# Mutating a helical minibinder against Ribonuclease 3

The target is Ribonuclease 3 from Bartonella tribocorum.

Target sequence: MRRLMIDQLFKLTGHRFKDEEKLKRALTHASVQDSEQGNYERLEFLGDRVLGLLIAEMLYQLFPQASEGELSVRLNHLVNAQTCADIAREMRLPDMIQVGFEMRNFEGRRLINMHADVVEALIAVMYLDGGLESVRPFIQKYWQSRAKKMDAGRRDAKTELQEWAHIQGDAQPHYQVIKRSGPDHDPVFMVEVSISGFASEIGQGSSKRNAERMAAEKILRREGVWKTVEKNDYE

Starting binder: MSLEEVEREIARVTRQRDDLEAAYDRLEERVEAEDAANPDEDDEDRAEREERDLAIGFLMWIRLIRLEARLEALRRERRRLRRQQ

The two are predicted to dock like this:
Amino acid sequence: MRRLMIDQLFKLTGHRFKDEEKLKRALTHASVQDSEQGNYERLEFLGDRVLGLLIAEMLYQLFPQASEGELSVRLNHLVNAQTCADIAREMRLPDMIQVGFEMRNFEGRRLINMHADVVEALIAVMYLDGGLESVRPFIQKYWQSRAKKMDAGRRDAKTELQEWAHIQGDAQPHYQVIKRSGPDHDPVFMVEVSISGFASEIGQGSSKRNAERMAAEKILRREGVWKTVEKNDYE
Amino acid sequence: MSLEEVEREIARVTRQRDDLEAAYDRLEERVEAEDAANPDEDDEDRAEREERDLAIGFLMWIRLIRLEARLEALRRERRRLRRQQ
């Protein structure tokens, strides 16, 4: 197998491919169908299951407070054709494949589906080469930040703070309402979050839950776990 | 497509595949030589050169796969036309 190809795919995926024929099949079937259709469909079938398993595993670990329903919604979004096609684009597969072949005639949904199929087929080849451990770094590289971003915001800030506190020294965040004010129909809660060894933060919201999330978010941003959003960065 | 047209296309695509394969081999030889010739290159310049060379090599390899797939399709069509005679 060509050294430059192996090195480039290792840089993109974290895996050194061993079976060039299966790899060629995965990349060929993305754009040319007929005589190899059954073999390509079997690779897609396998890759889809491996992707689903590893994404489910990742979500389970990242969001221990999420319900089964919440995990299922996130899983479906992360494994859908659009997400896989976006990752193919990040890997530059479309840019590398577009030179003078039939794929130039594909547009819109067909192109998205084809790019997703290639990603799933590549996952299958990585799995056949070295099992789940060969695939897991690839999943972490491209899906982990997407999983965290889709739940960025107050709903999951408490979960991430709990995980961060554990890493820092097996500490746990503690939440306490320190003030309730305002009229009964429009209350304001102030909640303090404390972690042993770190300065506390105070969140404010229209409910205890919202105030807790705000407090957790403030620690995550203060400690650099979440990126501080500055509006002028995008204007 | 006639049998004669398919056979001409097979010859044309075969030449494209062979030329590209030779170009890929020359690229790998050049990359190895560049690594040996530039021991004092700073890390940032080396990384940029390596990224470019890897991208070019990967694009050539993808094109080789496409040409091989095209050849397989043409050979299949040739077999079909030969059975019809």

Every complex described here is a computed model, and every binding outcome is predicted from those models rather than measured.

## Round 1

The binder takes four mutations: D to Q at position 25 and V to A at position 31 in helix 1, with L to F at position 59 and R to M at position 66 in helix 2. Computed binding stays about the same. Neither the starting design nor this variant, with two fewer charged side chains, can be placed reliably on the target, so there are no contacts to compare. The starting design remains the running best.

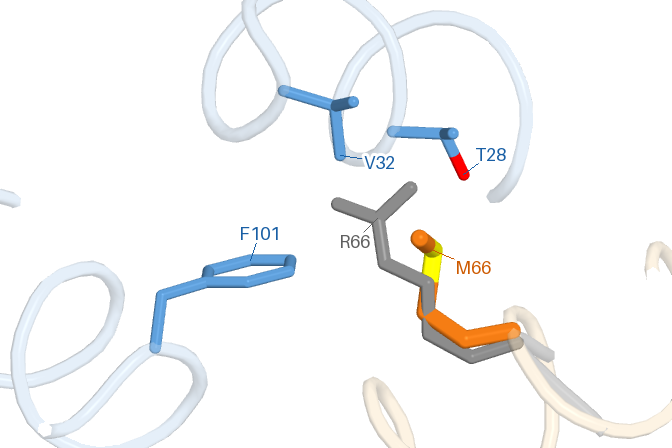
R to M at position 66 near target T28, V32 and F101, with the old binder overlaid on the new pose (old side chain gray, new one orange, target residues blue). These views use one predicted model apiece and draw its polar contacts as dashes; the description keeps to bonds found in a majority of the models.

## Round 2

This variant combines E to S at position 28, V to Y at position 31, W to V at position 61 and R to Y at position 66. It is just as poor a predicted binder as the running best. Each helix gains a tyrosine and helix 2 loses its tryptophan, but rearranging the aromatic surface yields no dependable docking.

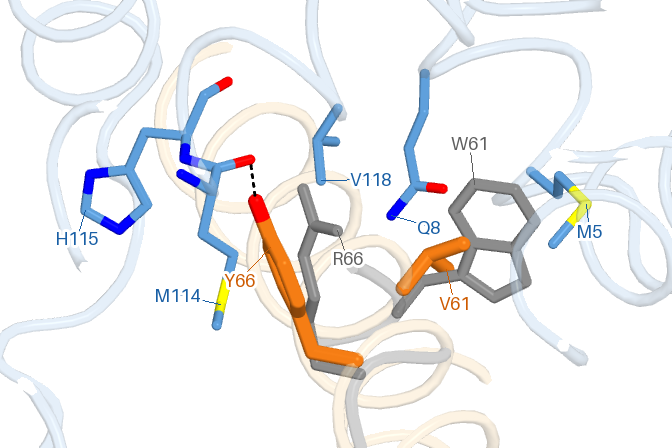
R to Y at position 66 and W to V at position 61, overlaid near target M5, Q8, M114, H115 and V118.

## Round 3

R to N at position 66, made alone, leaves computed binding essentially unchanged. A short, neutral amide replaces a long, positive side chain on helix 2, and the binder's placement is uncertain with either.

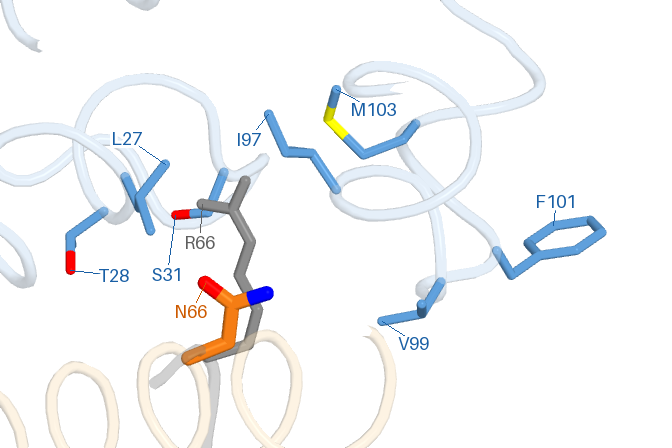
R to N at position 66, with target residues including L27, T28, V99 and F101.

## Round 4

With V to W at position 31, the design is expected to be an equally weak binder. Tryptophan offers far more surface for burial than valine, but that helps only if it has somewhere to sit, and the model finds no convincing site for the binder.

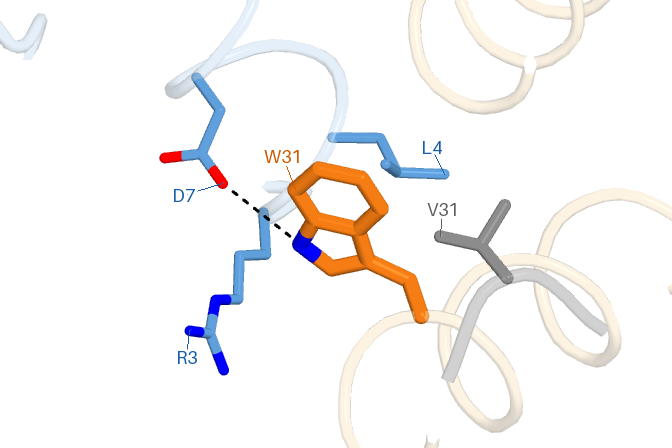
V to W at position 31, beside target R3, L4 and D7.

## Round 5

The mutation is W to I at position 61, and predicted binding remains just as poor. This spot on helix 2 stays hydrophobic while losing a broad ring and a hydrogen-bond donor. Since neither version docks reliably, the tie says little about what the tryptophan can contribute.

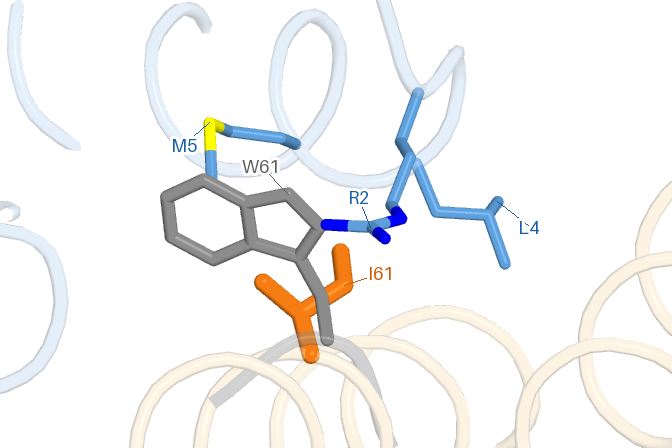
W to I at position 61, overlaid near target R2, L4 and M5.

## Round 6

Helix 1 receives D to Y at position 25 and V to L at position 31, while helix 2 receives F to I at position 58 and I to N at position 65. Computed binding is as weak as before. The first helix becomes more hydrophobic and the second more polar, with no trustworthy interface emerging on either.

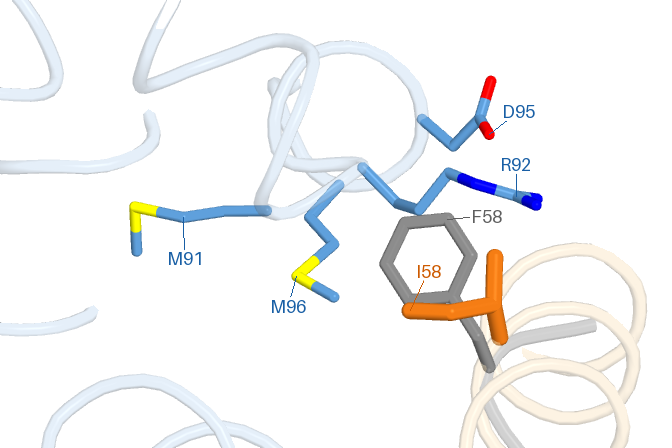
F to I at position 58, overlaid near target M91, R92, D95 and M96.

## Round 7

E to K at position 28 gives an equally poor predicted binder. Reversing a charge can matter greatly opposite a charged partner, but neither the glutamate nor the lysine on helix 1 has a partner we can identify in these uncertain models.

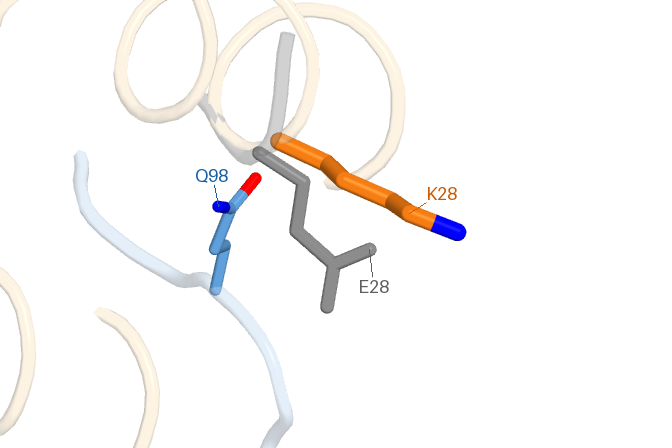
E to K at position 28, overlaid near target Q98.

## Round 8

Changing E to D at position 32 is predicted to be roughly neutral. The negative charge stays on helix 1, one methylene closer to the backbone, and how the binder meets the target remains unresolved.

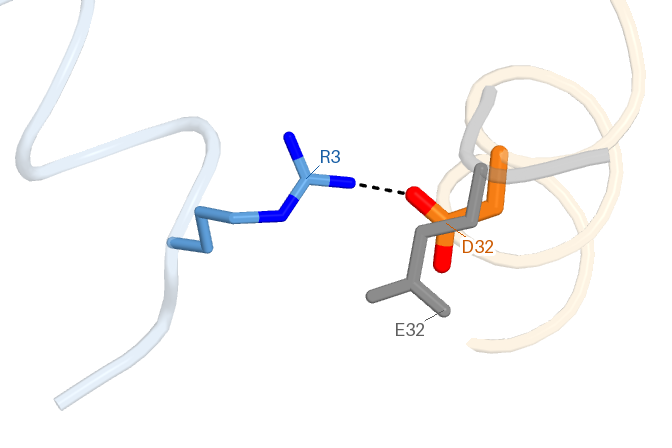
E to D at position 32, shown with target R3.

## Round 9

After G to I at position 57, computed binding stays equally low. Glycine generally destabilizes helices, so replacing it could stiffen helix 2 as well as add hydrophobic surface. If either happens, it is too little to settle the binder on the target.

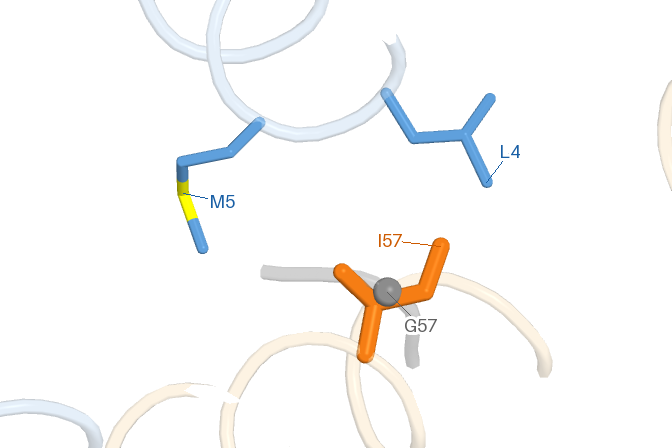
G to I at position 57, beside target L4 and M5.

## Round 10

Next comes I to F at position 62, which is expected to leave the binder just as weak. One hydrophobic side chain on helix 2 gives way to a larger, flatter one. Neither offers a polar group, and neither version docks convincingly.

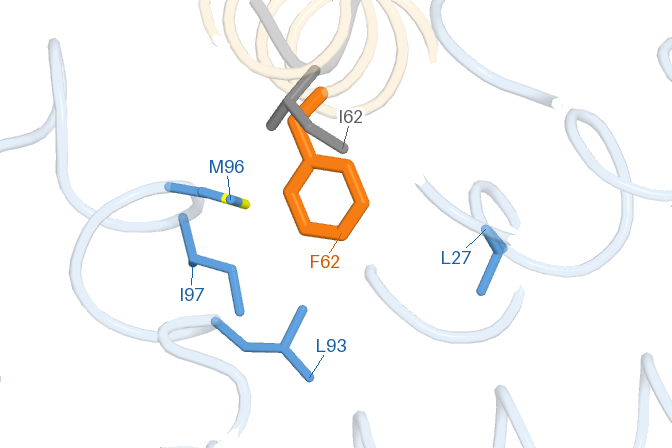
I to F at position 62, among target L27, L93, M96 and I97.

## Round 11

Y to W at position 24 makes no difference to the poor predicted binding. Helix 1 keeps an aromatic residue here, trading the phenol for a bulkier indole, and the complex is still too uncertain to assign contacts.

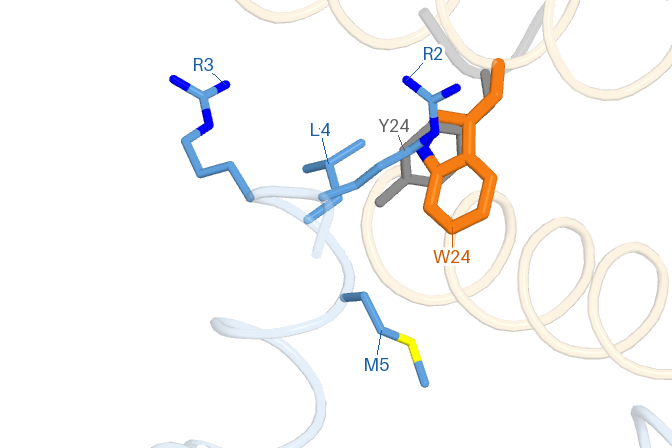
Y to W at position 24, with target R2, R3, L4 and M5.

## Round 12

The variant with R to Y at position 70 is as poor a predicted binder as the running best. An aromatic ring replaces a flexible positive side chain on helix 2, without giving the binder a definite place to sit.

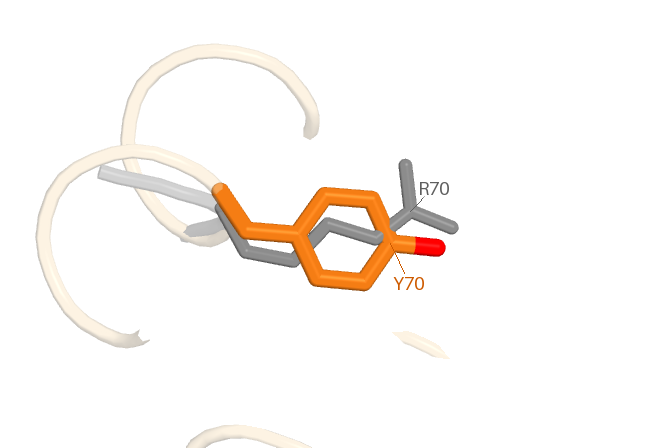
R to Y at position 70 in overlay, with no target residue near enough to draw.

## Round 13

For E to Y at position 68, computed binding remains at the same low level. This time the tyrosine on helix 2 replaces a negative charge, and again there is no reliable interface to interpret.

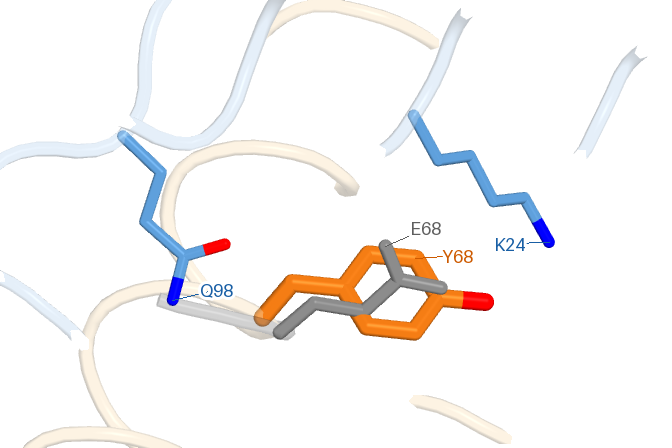
E to Y at position 68, overlaid near target K24 and Q98.

## Round 14

R to K at position 63 leaves the design an equally weak predicted binder. Lysine preserves the charge but lacks arginine's flat, multiply hydrogen-bonding guanidinium group. The binder's orientation is undetermined in both cases.

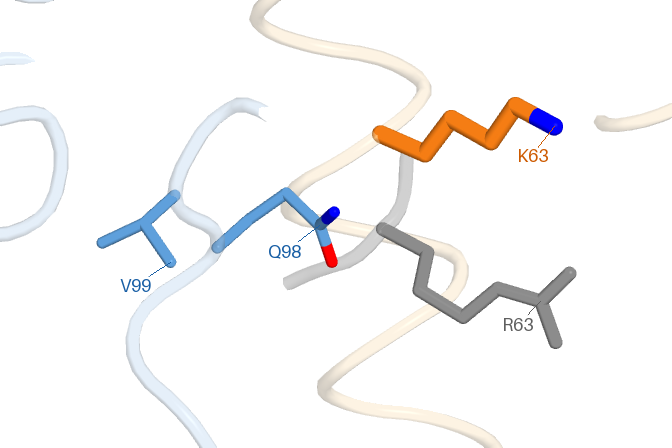
R to K at position 63, beside target Q98 and V99.

## Round 15

F to I at position 58, part of round 6, is now made alone, and computed binding is just as poor. Exchanging the ring for a branched aliphatic side chain brings no credible docking. The running best is still the starting design.

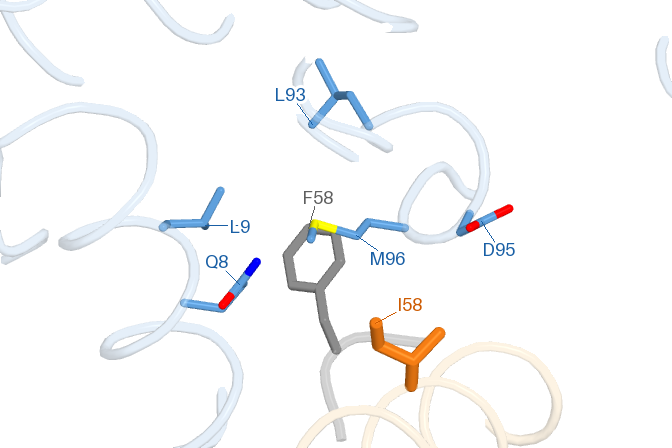
F to I at position 58, with target Q8, L9, L93, D95 and M96.

## Round 16

With I to N at position 62, the design is a better predicted binder and becomes the running best. The isoleucine version had no dependable placement, whereas this one has a defined pose, in which binder N62 on helix 2 hydrogen-bonds to the backbone of D95 in a target loop.

Loops often expose backbone groups that would be paired up inside a helix. An asparagine amide can satisfy such a group, while a hydrophobic side chain can only cover it. That may be why asparagine helps where isoleucine, and the phenylalanine of round 10, do not.

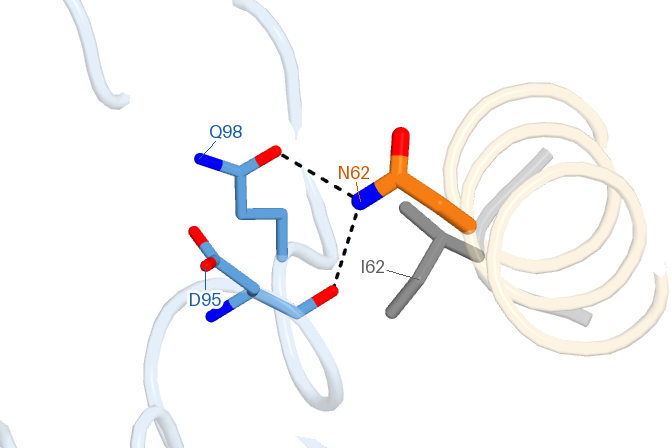
I to N at position 62, overlaid near target D95 and Q98.

## Round 17

Adding E to I at position 72 sends computed binding up slightly, and the mutation joins N62 in the running best. The glutamate, further along helix 2, rested against target V32 and Q33 and hydrogen-bonded to the Q33 backbone. Isoleucine keeps only the contact with V32. Elsewhere, binder F58 picks up packing against target R92.

A hydrophobic side chain is probably a better neighbor for valine than a carboxylate, which is costly to take out of water. Losing the hydrogen bond may offset part of that benefit, consistent with the small gain.

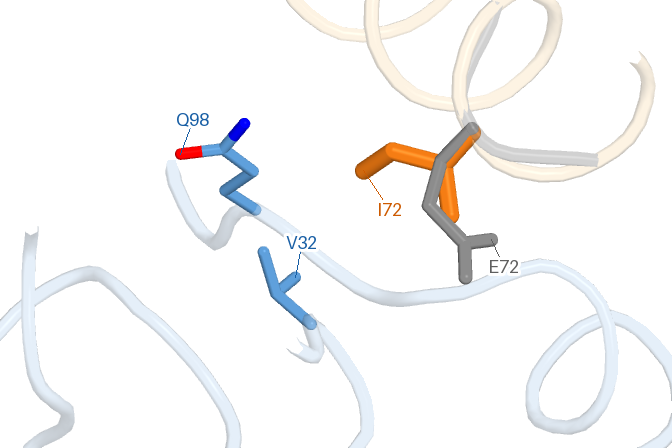
E to I at position 72, overlaid near target V32 and Q98.

## Round 18

Four mutations go into helix 2: D to N at position 53, L to N at position 54, R to I at position 70 and A to I at position 73. The result is expected to be a far stronger binder, and all four are carried into the running best.

Binder R70 had no consistent partner, whereas I70 lies against target E102 and M103. Binder A73 only grazed target F101, whereas I73 nestles among V32, M103 and L111. Earlier in the helix, position 53 just brushes target L4 both before and after. Binder L54 packed against target L4, D7 and Q8, and N54 makes only glancing contact with them.

The whole binder also shifts. Its M1 now meets target F106, and its E21 meets target R2. Binder Y24 gives up packing with target L4 and gains a hydrogen bond to the M5 backbone. Binder E28 loses its salt bridge to target R2, and binder F58 leaves target D95.

The likeliest explanation is that the two isoleucines cover a hydrophobic patch around target M103. With four mutations and a changed pose, however, no single residue can be given the credit.

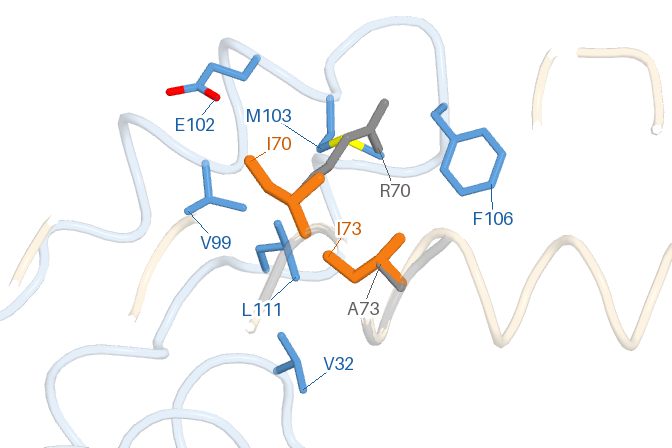
A to I at position 73 and R to I at position 70, overlaid near target V32, V99, E102, M103, F106 and L111.

## Round 19

V to M at position 6 in helix 1 is combined with N to L at position 53, W to V at position 61 and L to Q at position 74 in helix 2. The set is predicted to be severely damaging, and the running best stays as it was.

The variant no longer docks reliably, so only the old contacts can guide us. Binder W61 sat against target M5, L9, L23 and L27 and hydrogen-bonded to E20. Valine has neither the reach nor the polar group for that job. Binder L74 lay against target M103, for which a polar glutamine is a less natural partner. Binder V6 had no persistent contact and N53 only brushed target L4, so positions 61 and 74 are the stronger suspects, though neither is isolated here. Replacing W61 showed no cost in rounds 2 and 5, presumably because there was no settled interface to lose.

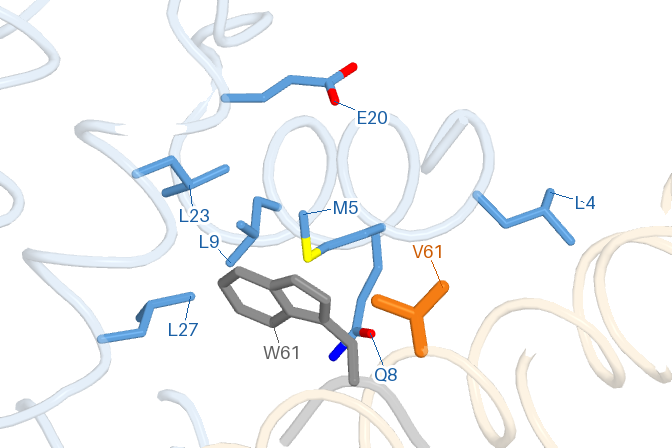
W to V at position 61, with target residues including M5, L9, E20, L23 and L27.

## The resulting design

The best design overall comes from round 18. It carries N53, N54, N62, I70, I72 and I73, has a confidently modeled interface, and is a far better predicted binder than the starting design.

Final binder: MSLEEVEREIARVTRQRDDLEAAYDRLEERVEAEDAANPDEDDEDRAEREERNNAIGFLMWNRLIRLEAILIILRRERRRLRRQQ

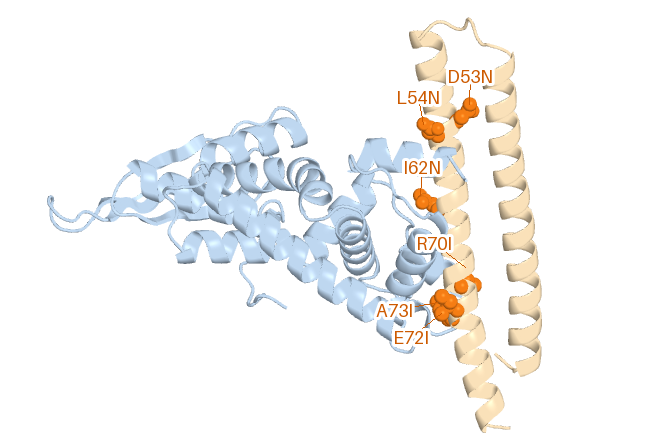
The whole final complex, with the target pale blue, the binder pale orange and the side chains that differ from the start as orange spheres.

## What this target wants from a binder

The predictions favor a helix that spans two hydrophobic areas. At the first, binder W61 covers target M5, L9, L23 and L27 while hydrogen-bonding to E20. It is flanked by binder F58, against target Q8, L9, L12 and R92, and binder I65, against target K24, L27, T28 and P94. At the second, aliphatic side chains at binder positions 70, 72, 73 and 74 together cover target V32, M103 and L111.

At position 62, the models favor a small polar side chain that can pair with loop backbone. In the final complex, binder N62 bonds to the backbone of target R92, rather than D95 as it first did, and rests against P94. Nearby, binder R66 hydrogen-bonds to target Q98.

Helix 1 holds the target's N-terminus: binder L27 and V31 pack against target L4, while binder Y24 and E28 hydrogen-bond to the backbone from R3 to M5. Complementary charges complete the modeled interface, with binder E21, D35 and E51 meeting target R2, R3 and K11, and binder R63 and R76 meeting target E102 and D34, respectively. None of these is varied once the binder has a defined pose, so their individual worth is unknown.

The predictions argue against isoleucine or phenylalanine at position 62 and, mildly, against glutamate at position 72. They also warn against shrinking W61 while making position 74 polar, although that evidence comes from a combined set of mutations.